Scientist: The target is the Cro/CI family transcriptional regulator of prophage MuSo1.

Target sequence: MDTLSDRLDELRGNLSYKALAELAGMSESGMRKYFPPFNSLPTIDKALRIARVFNVNLEWLATGQGPKHPEIDAELMARRDEFDEEYALIDGYHITVSAGHGAFNDDHEVKRKLAFRRKWLTFRKLTPDNLVVVFAKGDSMEPTIHSGDSILVDISKNQIEDGSIFVLRLGEELYAKRLQKNFDGGITIISDNRDDYPLQVVPASQLDSLAVIGKVVWAGHDFF

Starting nanobody: QVQLQESGGGLVQPGGSLRLSCAASGRTSGIQAMSWFRQAPGKEREFVAVALLIFNRTFYADSVQGRFTVSRDDAKNTVYLQMNSLKPEDTAVYYCAISYNGYGTNSYQYWGQGTQVTVSS

Predicted complex (target, then binder):
Amino acid sequence: MDTLSDRLDELRGNLSYKALAELAGMSESGMRKYFPPFNSLPTIDKALRIARVFNVNLEWLATGQGPKHPEIDAELMARRDEFDEEYALIDGYHITVSAGHGAFNDDHEVKRKLAFRRKWLTFRKLTPDNLVVVFAKGDSMEPTIHSGDSILVDISKNQIEDGSIFVLRLGEELYAKRLQKNFDGGITIISDNRDDYPLQVVPASQLDSLAVIGKVVWAGHDFF
Amino acid sequence: QVQLQESGGGLVQPGGSLRLSCAASGRTSGIQAMSWFRQAPGKEREFVAVALLIFNRTFYADSVQGRFTVSRDDAKNTVYLQMNSLKPEDTAVYYCAISYNGYGTNSYQYWGQGTQVTVSS
């Protein structure tokens, strides 16, 4: 590997010139000229774009000298390891309704992550992989849960427990509601804002329309 | 009202691979989970893997973790089970199931007819 073009061609491997050009923000014809047999030299800005695509050092790409890949600071890696040992990152979802064509699901994109101490999760017998965060909308669970609250949900807990709060799918929206089992096999859905939200009863014959997502185990409220 | 069509079962040697497909049609809106179960002769039906559609999460039974992979094609309303490093104990009828209201074993309302997977030398 004696030239920049030789190093580029090795890095490219089986990747097409078109795909590489798209990743680097260049035209296919412009990209192709940097490779054998043309061997044109890219400008510094274009060499840097290509180096970033392959995560290689510009000096190595240009000259073959020095380390091929950026060095990761050992102290930075140690700090990341300490964080990961102490904290679990839990995915936070903004759930919205969409009329997707042929899609199984509406919007399930992760919008942000929340960190929880692993020691606290262990104490509460919560497994990080079973946890998600959702964000409350509306006032139906006031004063217990306010609109905009972060809600930690254990999705392994879909068996109804009397007096516990669960996230439900009702139609196209997610709601936090308190649930109580009825003796006839039905379920009472309780909004803690009782003045504005009457009880709802789901008879046993209609339980398959009630989608229990998981148990609410924590809520975070911002006082801004 | 939802229809499930499974495919991809068959006979394979130990260590081999198979890919199962489960295509859903009809009422596909609101599906919370699509799961794979299996039942070997003389055994109870057991959970294999699930794709949780609302949170884009997958879970696996311990017996298949690392060997089986669930994937999705949302445009086709199809879930796949890639089975690698197959063992004789994986021999079973494999069922696709969907749920609108949870993903525990008793939460599945609609089931496919099953596809036979046989792993033998």

All structures and binding outcomes here are computational estimates, not measurements.

What do the nanobody edits L53I, N101D and S107Y do?

Colleague: L53 rests on target F104 and N101 on target A211, while S107 grazes target N158. Predicted binding is weaker. No reliable pose emerges, so contacts cannot explain why.

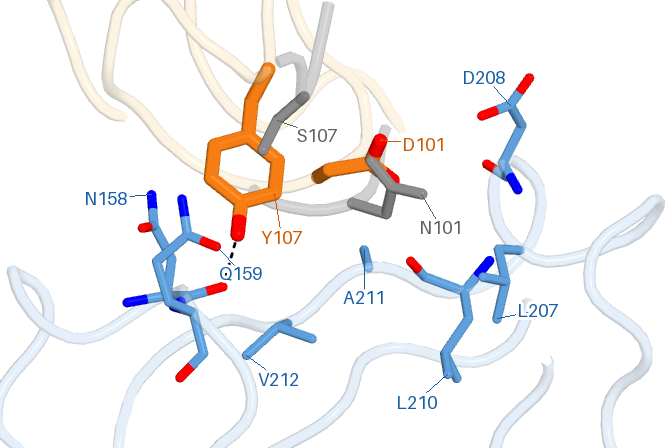
N101D and S107Y near target N158, D208 and A211, with old side chains gray, new ones orange and target residues blue. Throughout, dashed lines are the polar contacts of just the one model drawn; the text follows the consensus of the predictions, so the two can differ.

Scientist: What about Y103W and G104Y, in CDR3?

Colleague: Y103 packs against target I155 and hydrogen-bonds to its backbone; G104 only brushes target N158. The pair is predicted to stabilize the complex, making this the current lead. W103 keeps the bond and rests on target S156. Y104 bonds to the target's K157 backbone and covers K157, N158, Q159 and V212, plausibly filling space that glycine leaves empty.

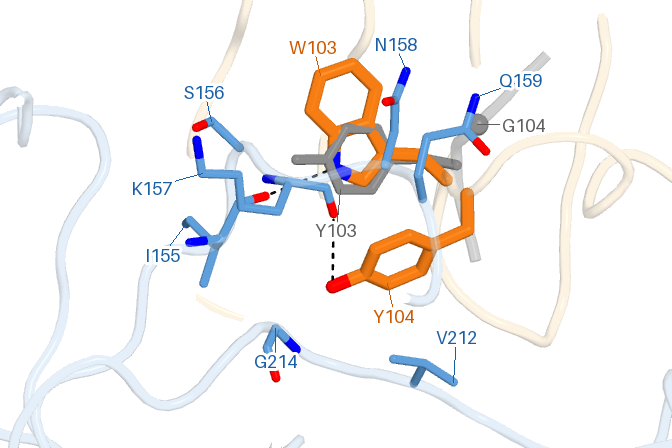
Y103W and G104Y beside target I155 to Q159 and V212.

Scientist: And Q32Y with Y104G?

Colleague: Q32, in CDR1, skims target R169, A211 and I213, and Y104 holds the patch just described. This is a far poorer predicted binder, with no dependable pose. Losing the ring at 104 may matter, though added bulk at 32 could too.

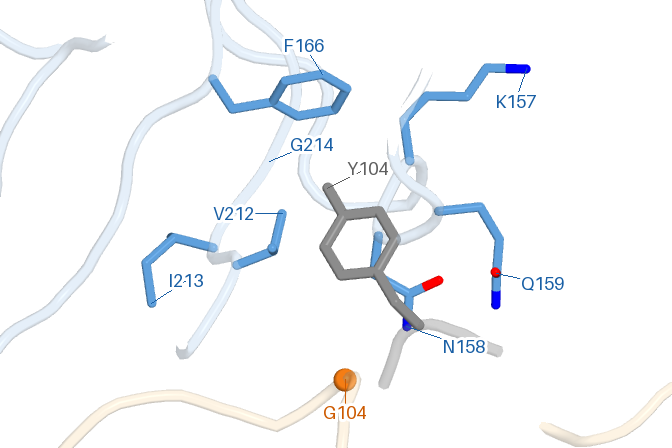
Y104G beside target K157, N158, Q159 and V212.

Scientist: How do Q32H, N101T and T105E fare?

Colleague: Q32 has those same light contacts. N101 bonds to the target's D208 backbone and touches L210 and A211, while T105 pairs backbones with target N158. Predicted binding is much stronger, and this becomes the current lead. T101 keeps the D208 bond, adding contact with target S209 and a backbone pairing with target V212. H32 grazes target I213, and E105 retains its pairing. Anchoring CDR3 to the target's strand may help, but no edit is isolated.

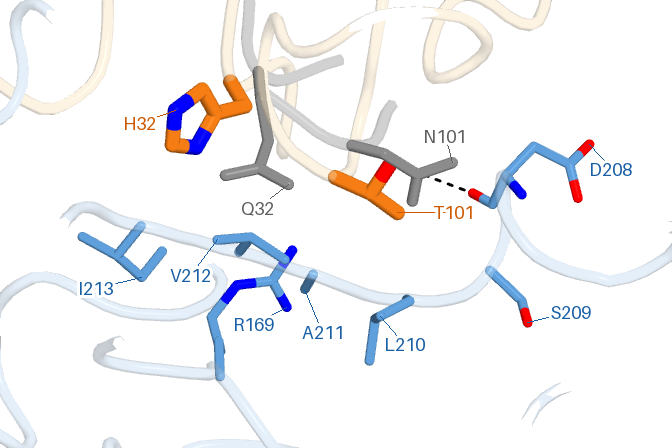
N101T and Q32H near target R169 and D208 to I213.

Scientist: What happens with R57K, Y104N and N106G?

Colleague: R57, in CDR2, forms a salt bridge with target D91. Y104 lies against target N158 and V212, and N106 skims target L207 and D208. The combination is computed to be strongly unfavorable. K57 keeps a bond to the target's D129 backbone but loses the bridge, N104 bonds to target N158, and G106 makes no lasting contact. Lysine may lack the forked geometry that lets arginine hold several partners.

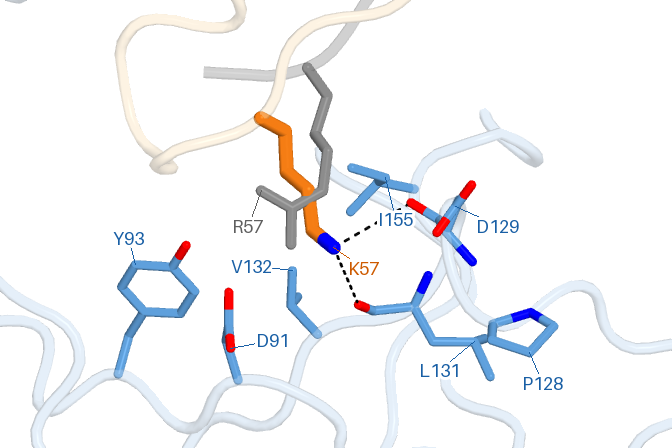
R57K among target D91, D129, V132 and I155.

Scientist: Suppose the edits are I54E, F59Q and T101G?

Colleague: I54 touches target H108, F59 covers target N130, I155 and S156, and T101 bonds to target D208 and V212. Predicted binding is far weaker. The pose shifts and E54 forms a salt bridge with target R169, but Q59 and G101 barely reach the target. The new charge pair apparently cannot repay the lost packing.

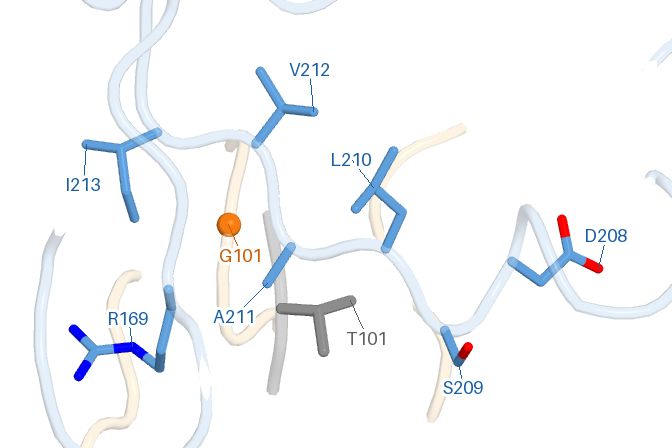
T101G beside target D208, A211 and V212.

Scientist: And I54L with Y104N?

Colleague: I54 sits on target H108, and Y104 on target N158 and V212. These edits are predicted to destabilize the complex greatly. L54 adds target I95, but N104 only brushes N158, and binder E105 loses its backbone pairing. A loosened CDR3 may be responsible.

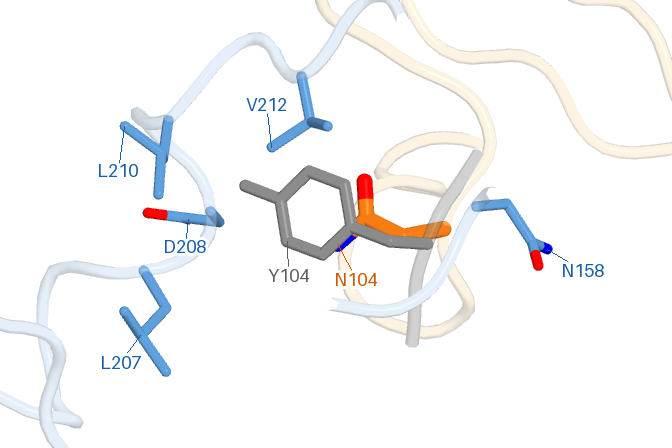
Y104N near target N158 and V212.

Scientist: What comes of G30L, I31Y and W103N?

Colleague: G30 has no steady partner, and I31 touches target F104. W103 bonds to the target's I155 backbone and lies along S156 to N158. The design is a much poorer predicted binder. Its pose is uncertain, so blaming the loss of tryptophan's broad surface is only a guess.

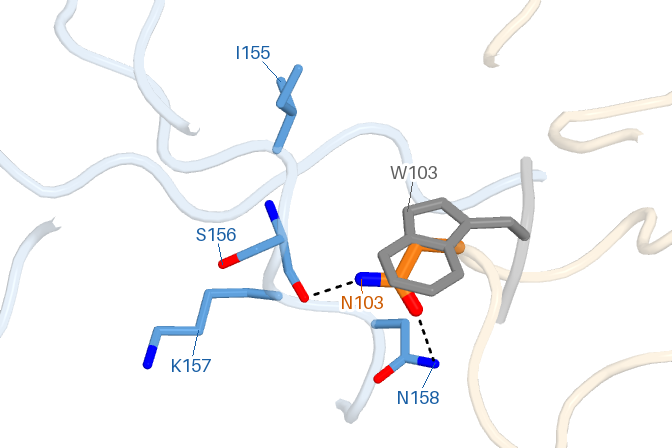
W103N beside target I155 to N158.

Scientist: How about G102T and Y104N?

Colleague: G102 grazes target V212, while Y104 packs there and on target N158. Predicted binding is much weaker. T102 and N104 bond to the backbones of target V212 and N158 respectively, but binder T101 loses its bond to target D208, and W103 leaves target K157. The new bonds seem not to offset the disturbance.

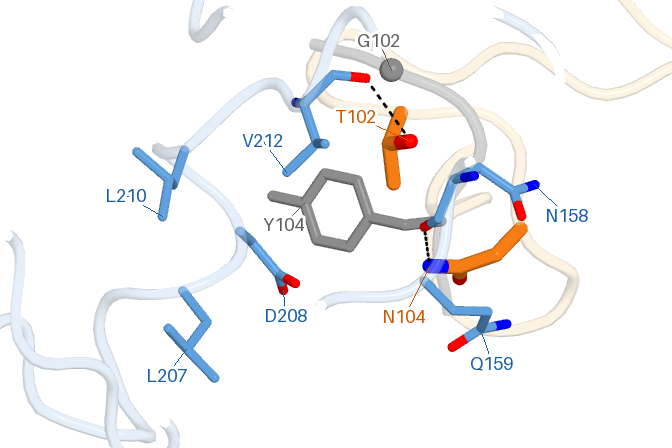
G102T and Y104N near target N158, D208 and V212.

Scientist: What do T28G and L52K do?

Colleague: T28 skims target G102 to F104, and L52 rests on target I155. The pair is computed to be highly unfavorable. G28 loses contact, K52 bonds to the I155 backbone, and the pose shifts, drawing several binder residues off target F104. A charge may sit badly beside the hydrophobic I155.

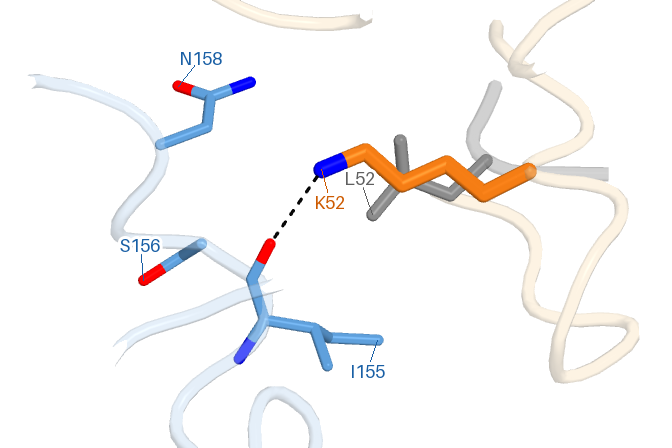
L52K beside target I155, S156 and N158.

Scientist: And L53S together with G102T and Y104N?

Colleague: L53, in CDR2, packs against target F104; G102 and Y104 sit by target V212 as before. This is a better predicted binder and becomes the current lead. In a shifted pose, S53 hydrogen-bonds to target R169, T102 packs against target V212, and N104 bonds to the target's N158 backbone and touches Q159. Binder I54 settles onto target L174 and I213. Only L53S separates this from the G102T and Y104N design, so it makes the difference in this background, perhaps by allowing a pose that suits N104.

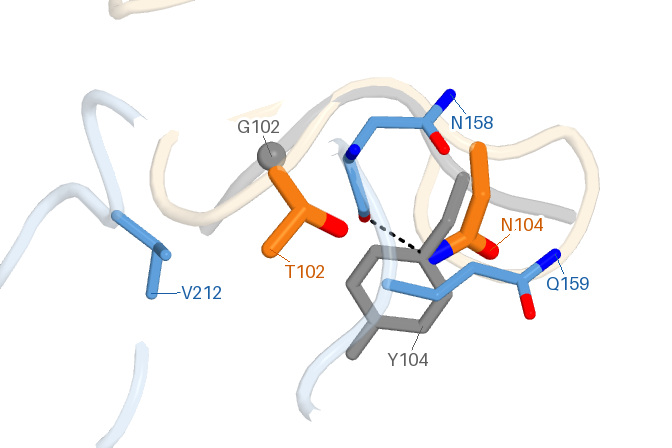
G102T and Y104N beside target N158, Q159 and V212.

Scientist: What about H32L, T101N and W103Y?

Colleague: H32 touches target A211, T101 bonds to the backbones of target L207 and V212, and W103 covers target S156 and N158. The edits are predicted to destabilize the complex severely. L32 makes only glancing contacts, N101 keeps just the L207 bond, and Y103 bonds to the target's I155 backbone. Lost packing and strand pairing probably both contribute.

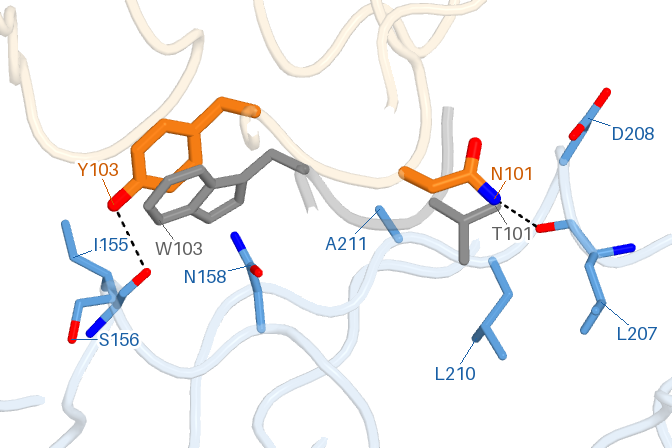
T101N and W103Y near target I155, N158 and L207.

Scientist: How do R27P, G30R and Y100S compare?

Colleague: R27 forms a salt bridge with target D208, which Y100 also touches, and the G30 backbone bonds to target R169. Predicted binding is weaker. S100 gains a bond to the D208 backbone, but P27 loses the bridge and R30 merely grazes R169, possibly because like charges repel.

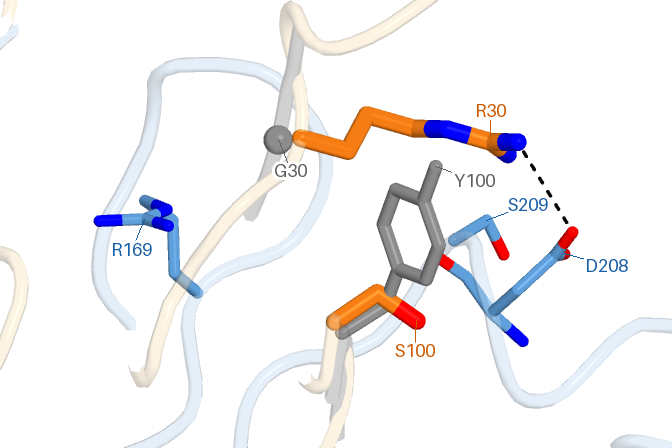
G30R and Y100S near target R169, D208 and S209.

Scientist: And R27K, F55Y and F59N?

Colleague: R27 pairs with target D208, and F59 covers target N130, I155 and S156. F55 nestles among target Y93, I95, V132, V134, I155 and I213. The set is computed to be very unfavorable, and no trustworthy pose results. A hydroxyl in that hydrophobic pocket could be costly, though its effect is not isolated.

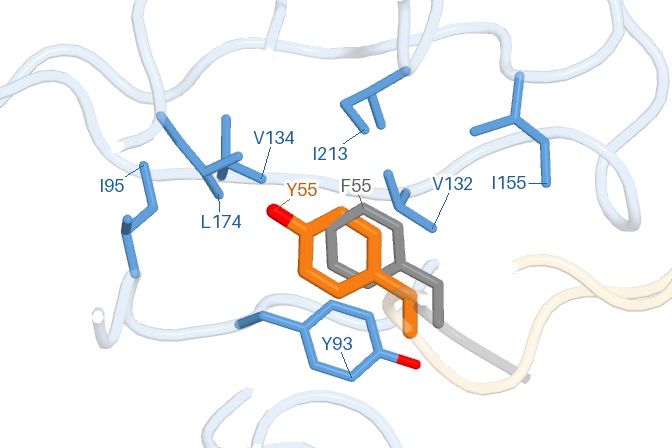
F55Y among target Y93, I95, V132, V134, I155 and I213.

Scientist: What follows from R57H, F59L and N104F?

Colleague: R57 bridges to target D91 and bonds to the backbones of target D129 and L131. F59 covers its same patch, and N104 holds target N158 and Q159. Predicted binding is far weaker. Without a reliable pose, lost polar contacts are only a possible cause.

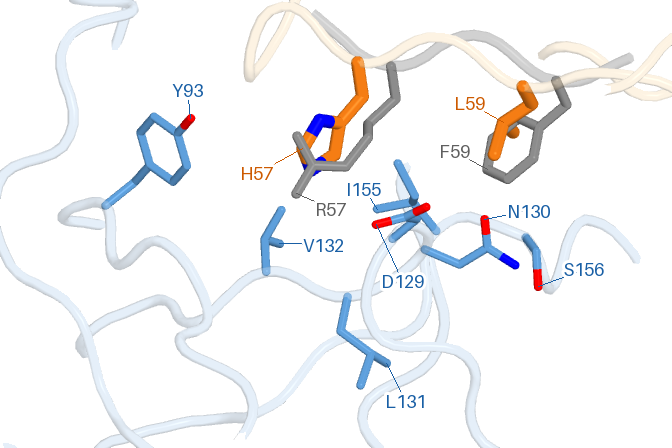
R57H and F59L near target D129, N130, L131 and I155.

Scientist: What about N56Y, R57Y and F59V?

Colleague: N56 has no steady partner, R57 holds that network around target D91, and F59 lies on target N130, I155 and S156. This is a far poorer predicted binder. Y57 bonds to N130 and touches I155, while Y56 and V59 make no lasting contact. Tyrosine apparently cannot make up for the missing salt bridge and F59 ring.

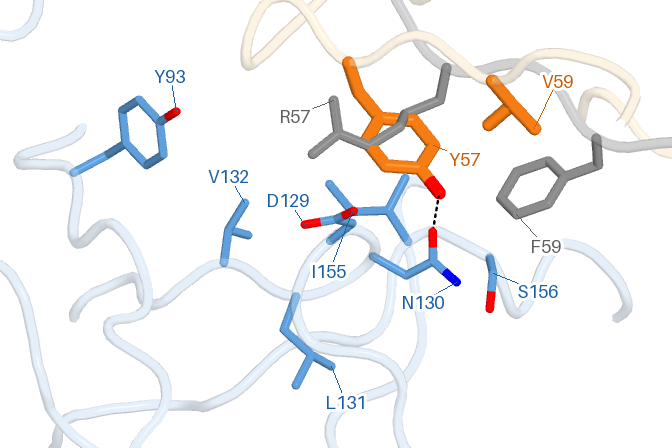
R57Y and F59V near target N130, I155 and S156.

Scientist: Which design is best overall?

Colleague: The one carrying Q32H, L53S, N101T, G102T, Y103W, G104N and T105E. Its predicted binding is much stronger than the starting nanobody's, and its interface is confidently modelled.

Final sequence: QVQLQESGGGLVQPGGSLRLSCAASGRTSGIHAMSWFRQAPGKEREFVAVALSIFNRTFYADSVQGRFTVSRDDAKNTVYLQMNSLKPEDTAVYYCAISYTTWNENSYQYWGQGTQVTVSS

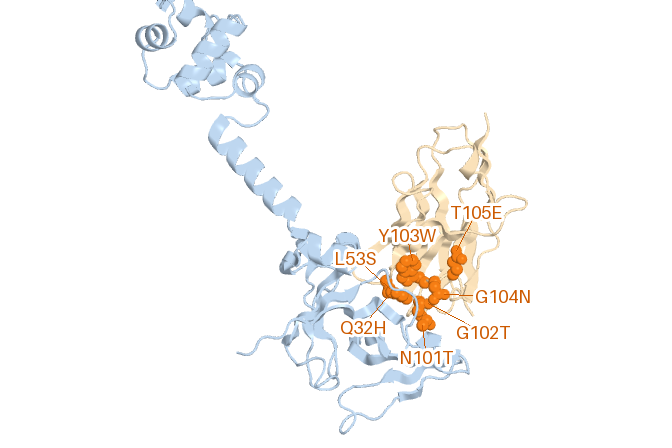
The final complex, with the target pale blue, the binder pale orange and side chains that differ from the start as orange spheres.

Scientist: So what does this target want from a binder?

Colleague: In CDR2, the predictions favor F55 in the hydrophobic pocket, R57 against target D91, and an aromatic F59 over target I155. They also favor a hydrophobic I54 and a small, polar S53 facing target R169.

In CDR3, they favor T101 and T102 along the target's V212 strand and a broad W103 on the target's S156 to N158 loop. Tyrosine suits position 104 in the earlier pose, while asparagine features in an improvement only alongside S53 and T102. In CDR1, R27 supplies a positive charge for target D208.

They argue against replacing R57, shrinking F59 or W103, making position 55 more polar, or adding charge at 30, 52 or 54. Those edits all come in groups, so each warning is an inference.